Side chains at an antibody interface with a VOC domain

A histidine near the end of a helix is the landmark of this site, with small hydrophobic residues beside it and acidic ones farther back along the helix. It belongs to the target, a VOC domain-containing protein from Actinomycetota, and the binder is an antibody Fv. Every structure here is computed, and every gain or loss in binding is a prediction rather than a measurement.

Target sequence: MNDAPVATLKMVTLDCGDPGASATFWSALLGWTVVHAEKDYAMLQGPSSALGFGRVENYQRPGWPNTQGSKQFHFDLAVDDLDAATEAAVHLGAIVPDEQPGETWRVLLDPAGHPFCLTNAANWG

Starting design: VH: QVQLVQSGAEVKKPGASVKVSCKASGYIFTFTPFNWVRQATGQGLEWMGWMLLDSGSTGYAQKFQGRVTMTRNTSISTAYMELSSLRSEDTAVYYCARYVDIKSGDGYTQSIVWGQGTTVTVSS VL: QSVLTQPPSVSAAPGQKVTISCSGSSSDLERSVFYWYQQLPGTAPKLLIYSFSYRASGIPDRFSGSKSGTSATLGITGLQTGDEADYYCGTIFVSSNIYVVFGGGTKLTVL

This is the structural model for those sequences.
Amino acid sequence: MNDAPVATLKMVTLDCGDPGASATFWSALLGWTVVHAEKDYAMLQGPSSALGFGRVENYQRPGWPNTQGSKQFHFDLAVDDLDAATEAAVHLGAIVPDEQPGETWRVLLDPAGHPFCLTNAANWG
Amino acid sequence: QVQLVQSGAEVKKPGASVKVSCKASGYIFTFTPFNWVRQATGQGLEWMGWMLLDSGSTGYAQKFQGRVTMTRNTSISTAYMELSSLRSEDTAVYYCARYVDIKSGDGYTQSIVWGQGTTVTVSS
Amino acid sequence: QSVLTQPPSVSAAPGQKVTISCSGSSSDLERSVFYWYQQLPGTAPKLLIYSFSYRASGIPDRFSGSKSGTSATLGITGLQTGDEADYYCGTIFVSSNIYVVFGGGTKLTVL
């Protein structure tokens, strides 16, 4: 009867050079509230999860495309209109890299260089 | 490396239309938006809308809805902005602008390339 | 549109520091990013700062951006006579429509 999980996932944390800037971008993109913002870290609170941003001294952006095999995670985000969401994200500070591996989703980089994907909400059922 | 070259100055009468072209040279990421911005003499900047070159998707500022049409010809890397039913208040310099990604090492930074501007004068 | 308010002018001597403010009245700006543009006389604008604190490619580190609440600040240190220009802030609103708004501009005079 007591099959409680050993752990509960509470937050995903992204490394960055500027936690305030990263938190501002993601807060604007997701509509999540900034609940903590200091020089060395920041945190957003969403409806069911949190997003953290930890400063790394001498921060190095991830590469795209991932030719070094060093990046293993990214966010997949649902949007209503892929082109309009791309326009909004770019105005918020995102970058659209040249290398795009798919046709029904779009890879963007956040201000810290982390890749994330946009796809139409209809694709999530 | 991306440069934007716009069509030359235009003089139009009220009620006419104008179509300004913006030709890009150099490599173009098709999912990076083009924007159109205008500036009347002695005034600030006014955003008109955006277009994605690849899909042709557009979004127009509410003020220009119904009078502006943004199109493109991808084979010659050219974006167009057409403004109809011109009035004297439409006299301005019209700029195209495009976000570009500048690679530095393994990272990227954002920048914007602007066209040189196209002066449109609306007078009787 | 007075959504973003900038002082009409500022001045300082060469070598000094100046700041240019950009104040918004909408609470939606608490979570918005700000851009800064330089426009030299007779030329197209040039991007200085995107996403309120990132310098665009090729912009020297004597230009800086910051944000506090619904306000943004452009800082320029080591002023040079070539910095004499109009400076615009800008932001994006994402609501039922996406649109970009510019401030009215600030004329910087270097004396």

Numbering runs sequentially along each chain. Binder residues carry VH or VL, and residues without a chain label are the target's. The histidine is H91, on the helix running from D83 to L92. The site also takes in the loop that follows and a second helix bearing A21 and T24. Each mutant is compared with the parent, the best design so far.

Problem. What happens when VL S51F puts an aromatic ring in place of a serine in CDR-L2?

Solution. The mutant comes out about level in the prediction, and the parent stays. The serine hydrogen-bonds to the backbone of L92. Phenylalanine gives up that bond and lies against A21, T24, F25, L92 and P111. Elsewhere, VL V94 reaches A88, while VL F52 loses A21 and VL V100 loses H91. The gains and losses seem to cancel.

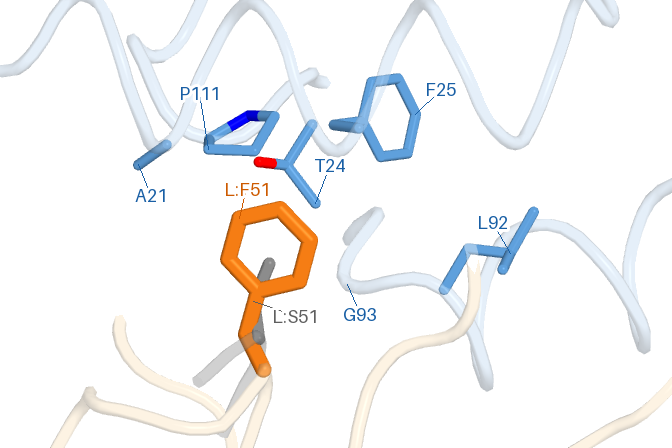
VL S51F, with the old side chain gray, the new one orange, and target residues including A21, T24, F25, L92 and P111 blue. Throughout, dashed lines are the polar contacts of just the one model drawn; the description keeps to bonds found in a majority of the models.

Problem. How does VL Y50L/V100Q fare, pairing a framework substitution with one in CDR-L3?

Solution. It comes out behind in the prediction. In the parent, VL Y50 rests on G93 and VL V100 on H91. The mutant cannot be placed reliably, so its contacts are unknown. Losing the flat ring or bringing an amide toward the histidine could each be responsible.

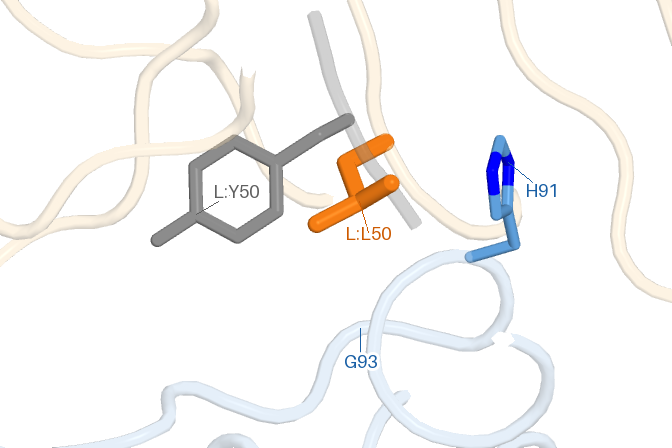
VL Y50L beside target H91 and G93.

Problem. What does VL V100T do on its own?

Solution. This mutant also falls behind in the prediction, with no dependable bound structure. Threonine has nearly the shape of valine but trades a methyl group for a hydroxyl. That suggests the contact with H91 favors a nonpolar side chain here, a reading that also fits the glutamine mutant.

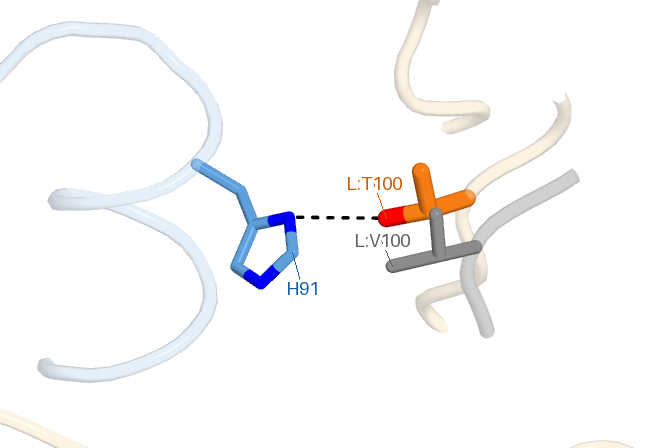
VL V100T next to target H91.

Problem. Suppose CDR-H2 gains an arginine and CDR-L1 gives one up. Where does VH S57R/VL R31S land?

Solution. The prediction puts it behind the parent. VH S57 sits against D83 and hydrogen-bonds to it, whereas VL R31 only grazes T24, S27, A28 and G31. Arginine could complement the charge of D83, but it may be too long for a spot that serine already reaches. With two substitutions and no trustworthy model of the complex, that remains a guess.

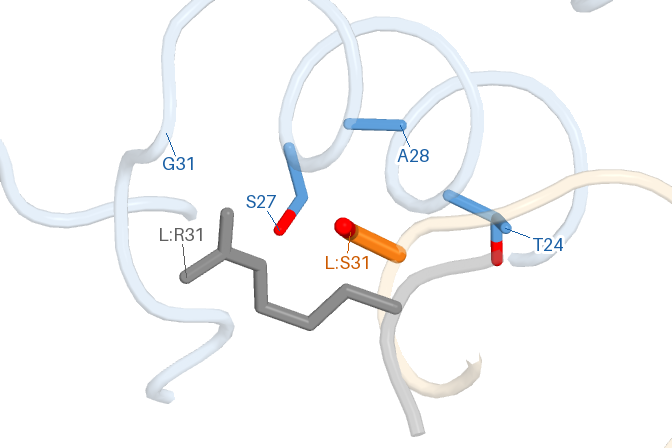
VL R31S, with the mutant laid onto the parent's pose, near target T24, S27, A28 and G31.

Problem. What follows from placing leucine in both CDR-H3 and CDR-L1, as VH Y108L/VL V33L?

Solution. The pair comes out behind in the prediction. The parent's VH Y108 lies against I95 and L109, and VL V33 against L92. Leucine keeps both positions hydrophobic but shortens the first and lengthens the second, so shape may matter at either. How the mutant would sit is unresolved.

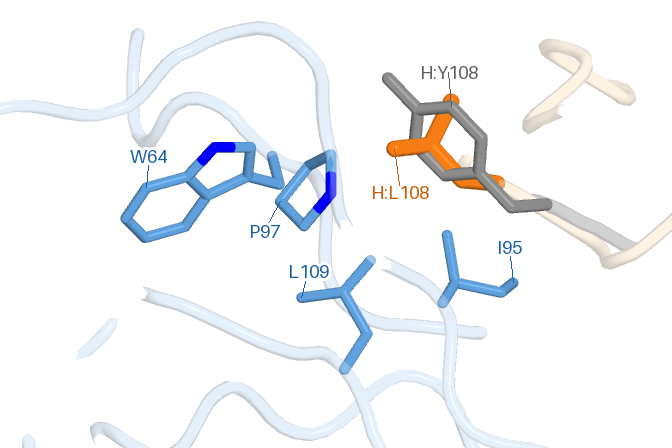
VH Y108L among target W64, I95, P97 and L109.

Problem. How does VH Q110L, exchanging an amide for a hydrocarbon in CDR-H3, compare with the parent?

Solution. It finishes behind in the prediction, and its placement is uncertain. Glutamine hydrogen-bonds to the backbone of V90 and A94, where the helix gives way to the loop. Helix ends often expose backbone groups that need partners, and leucine's side chain cannot serve as one, which probably explains the loss.

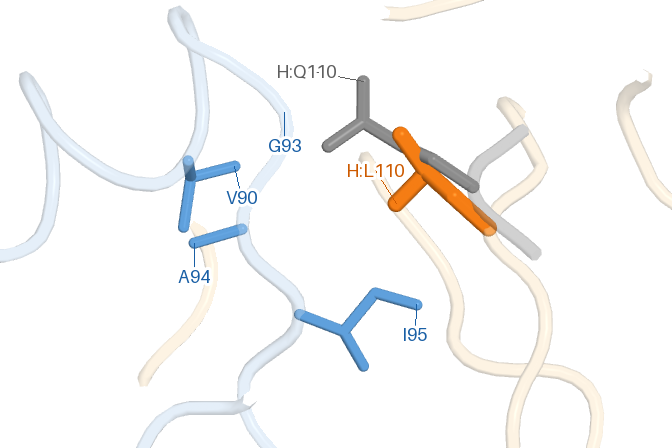
VH Q110L beside target V90, G93, A94 and I95.

Problem. What is the effect of VH W50Y/Y108V, which changes aromatic residues in CDR-H2 and CDR-H3?

Solution. In the prediction, the mutant trails the parent. VH W50 spreads across D83, A84 and E87, while VH Y108 covers I95 and L109. Both replacements are smaller and may cover less, though no reliable structure confirms it. Since VH Y108 again changes alongside another residue, its own share is unknown.

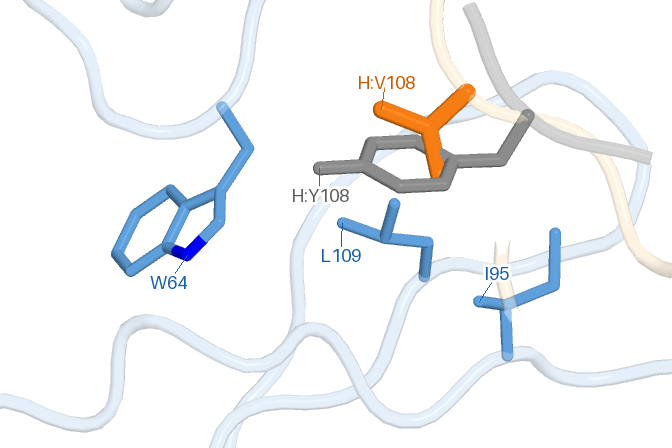
VH Y108V near target W64, I95 and L109.

Problem. Where do the adjacent substitutions VL Y50T/S51R, at the start of CDR-L2, leave the design?

Solution. They leave it behind in the prediction, without a settled position on the target. Gone are the ring that meets G93 and the hydroxyl that bonds to the L92 backbone. VL S51F gives up that bond at no net cost, so the missing tyrosine or the long, charged arginine is the likelier cause.

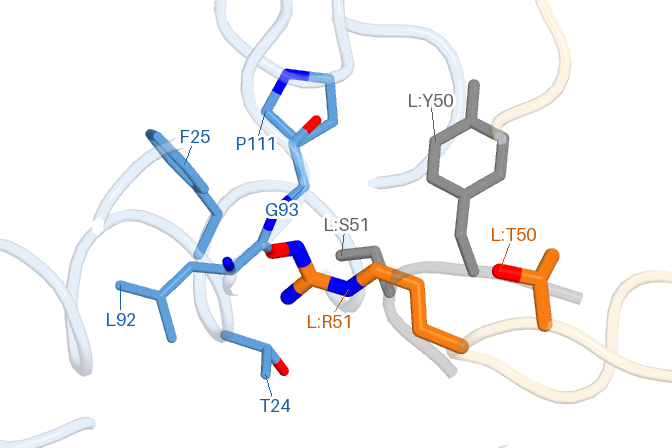
VL Y50T/S51R with target T24, F25, L92, G93 and P111.

Problem. What if a CDR-H2 residue shrinks while a CDR-L1 residue grows, as in VH S57G/VL V33Y?

Solution. This combination comes out behind in the prediction. Glycine has no hydroxyl to offer D83, and tyrosine may crowd the place where valine meets L92. The modelled complex is too uncertain to distinguish these explanations, and neither substitution is tested alone.

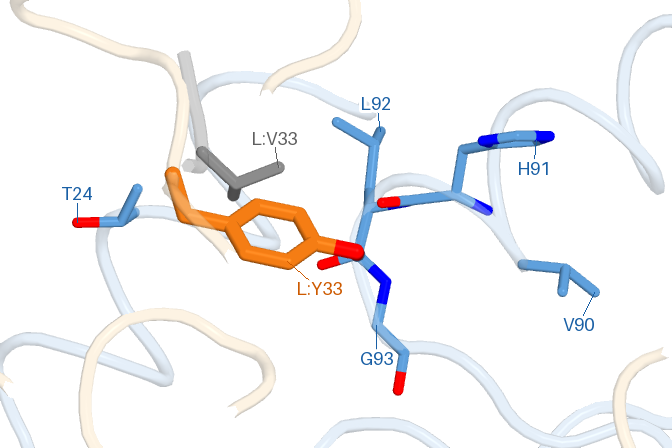
VL V33Y near target T24, V90, H91, L92 and G93.

Problem. How does the design respond to VL I92F, which swaps one hydrophobic residue for another in CDR-L3?

Solution. It drops behind in the prediction, so the starting design is still the parent. The isoleucine rests against H91, as do VL Y35, VL V100 and VH Y99. A larger, rigid ring may not fit in such company, although there is no firm structure in which to see a clash.

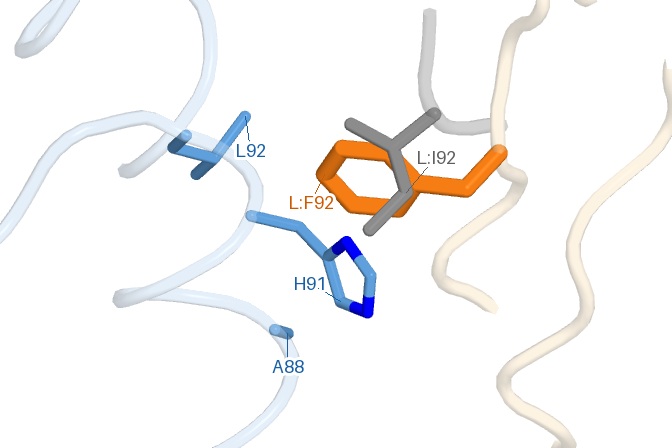
VL I92F beside target A88, H91 and L92.

Problem. What about the opposite exchange in CDR-L2, VL F52I?

Solution. It comes out far ahead in the prediction and becomes the parent. Phenylalanine and isoleucine both lie against A21 and T24, so the contacts alone do not explain the gain. A compact, branched side chain may simply sit more comfortably on these small helix residues.

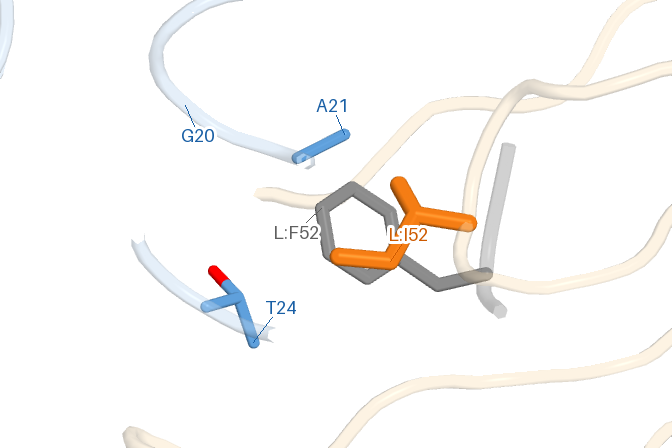
VL F52I against target G20, A21 and T24.

Problem. With VL F52I carried forward, what does VH T30K/D101A do in CDR-H1 and CDR-H3?

Solution. The prediction places it far ahead, and both substitutions enter the parent. VH D101 touches I95 but holds its negative charge close to that of D98. Alanine only brushes I95, V96 and P97, and VH Q110 loses a contact with G93. At VH position 30, neither threonine nor lysine keeps a steady hold on the target. Relief of charge repulsion is a plausible explanation, but lysine also makes the binder more positive toward an acidic site, and the two effects cannot be separated.

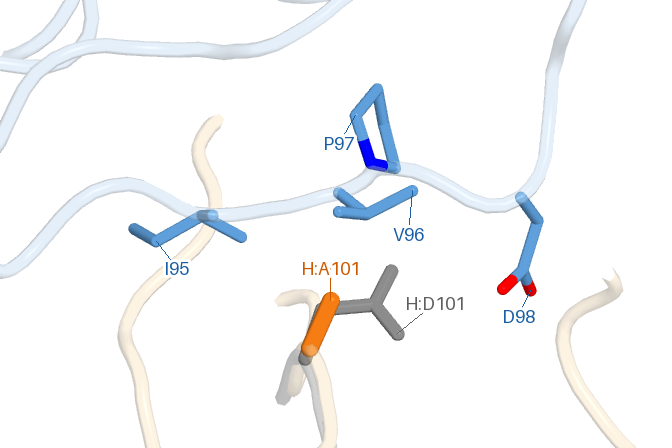
VH D101A near target I95, V96, P97 and D98.

Problem. On this new parent, what comes of VH P33S in CDR-H1?

Solution. The mutant comes out ahead in the prediction and takes over as parent. Proline leans on E87, whereas serine hydrogen-bonds to it. Nearby, VH F29 gains contact with V96, P97 and Q100, while VL I98 loses E87. A hydroxyl suits a carboxylate, and removing proline may also let the loop settle closer to the target.

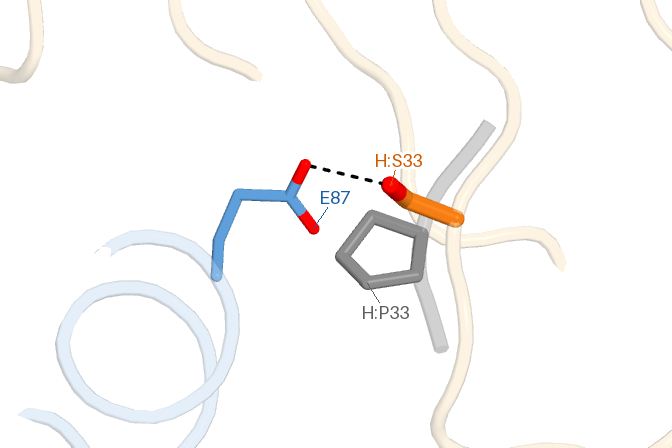
VH P33S beside target E87.

Problem. How does VL I92V, shorter by one carbon, fare in CDR-L3?

Solution. It runs about level in the prediction, and the parent keeps its isoleucine. Both side chains touch H91 and L92, and the mutant adds contacts from VL V94 to A88 and from VL I98 to E87 without a clear benefit. Taken with VL I92F, this suggests a position suited to a branched aliphatic residue of modest size.

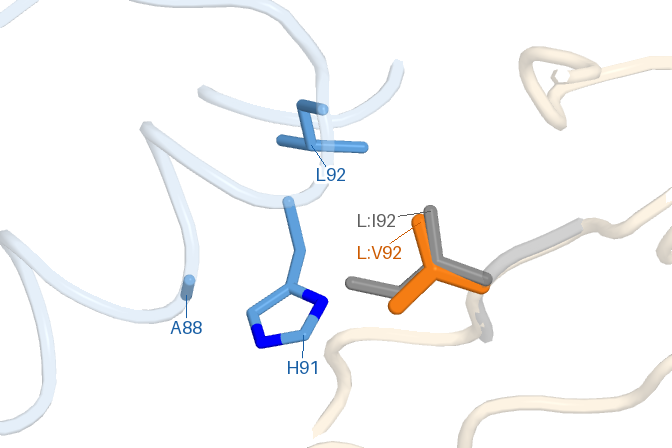
VL I92V next to target A88, H91 and L92.

The best design overall carries VH T30K/P33S/D101A and VL F52I, and it comes out far ahead of the start in the prediction, with a confidently modelled interface.

Final design: VH: QVQLVQSGAEVKKPGASVKVSCKASGYIFKFTSFNWVRQATGQGLEWMGWMLLDSGSTGYAQKFQGRVTMTRNTSISTAYMELSSLRSEDTAVYYCARYVAIKSGDGYTQSIVWGQGTTVTVSS VL: QSVLTQPPSVSAAPGQKVTISCSGSSSDLERSVFYWYQQLPGTAPKLLIYSISYRASGIPDRFSGSKSGTSATLGITGLQTGDEADYYCGTIFVSSNIYVVFGGGTKLTVL

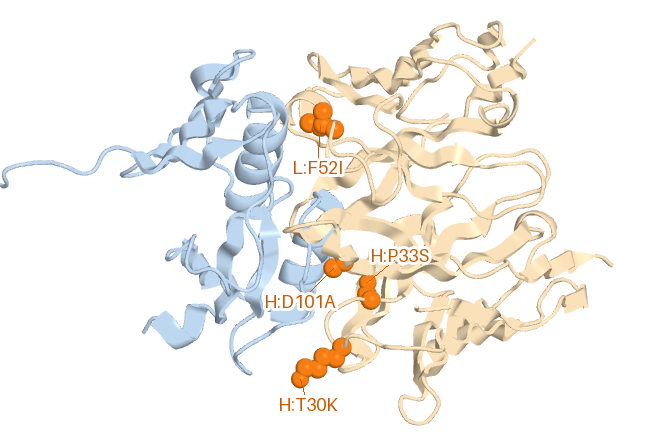
The whole final complex, with the target pale blue, the binder pale orange and the side chains that differ from the start as orange spheres.

What, then, does this target want from a binder? Around H91, the predictions favor tyrosines at VH 99 and VL 35, with compact nonpolar residues at VL 92 and VL 100. They disfavor phenylalanine at VL 92 and a polar side chain at VL 100. Where the helix ends, they favor a partner for the exposed backbone, such as VH Q110, over a hydrocarbon.

Along the acidic stretch of that helix, the favored design offers small hydrogen-bond donors, VH S33 to E87 and VH S55 and VH S57 to D83, beside the broad ring of VH W50. It also keeps VH Y108 on I95 and L109 and VL Y50 on G93, although the evidence for these rings and for VH S57 comes only from paired substitutions, and VH S55 is untested.

Against A21 and T24, the predictions strongly prefer isoleucine to phenylalanine at VL 52, while extra bulk at VL 51 brings no evident advantage. Finally, they favor VH A101 together with VH K30, which suggests keeping negative charge away from D98 and the acidic surface around it.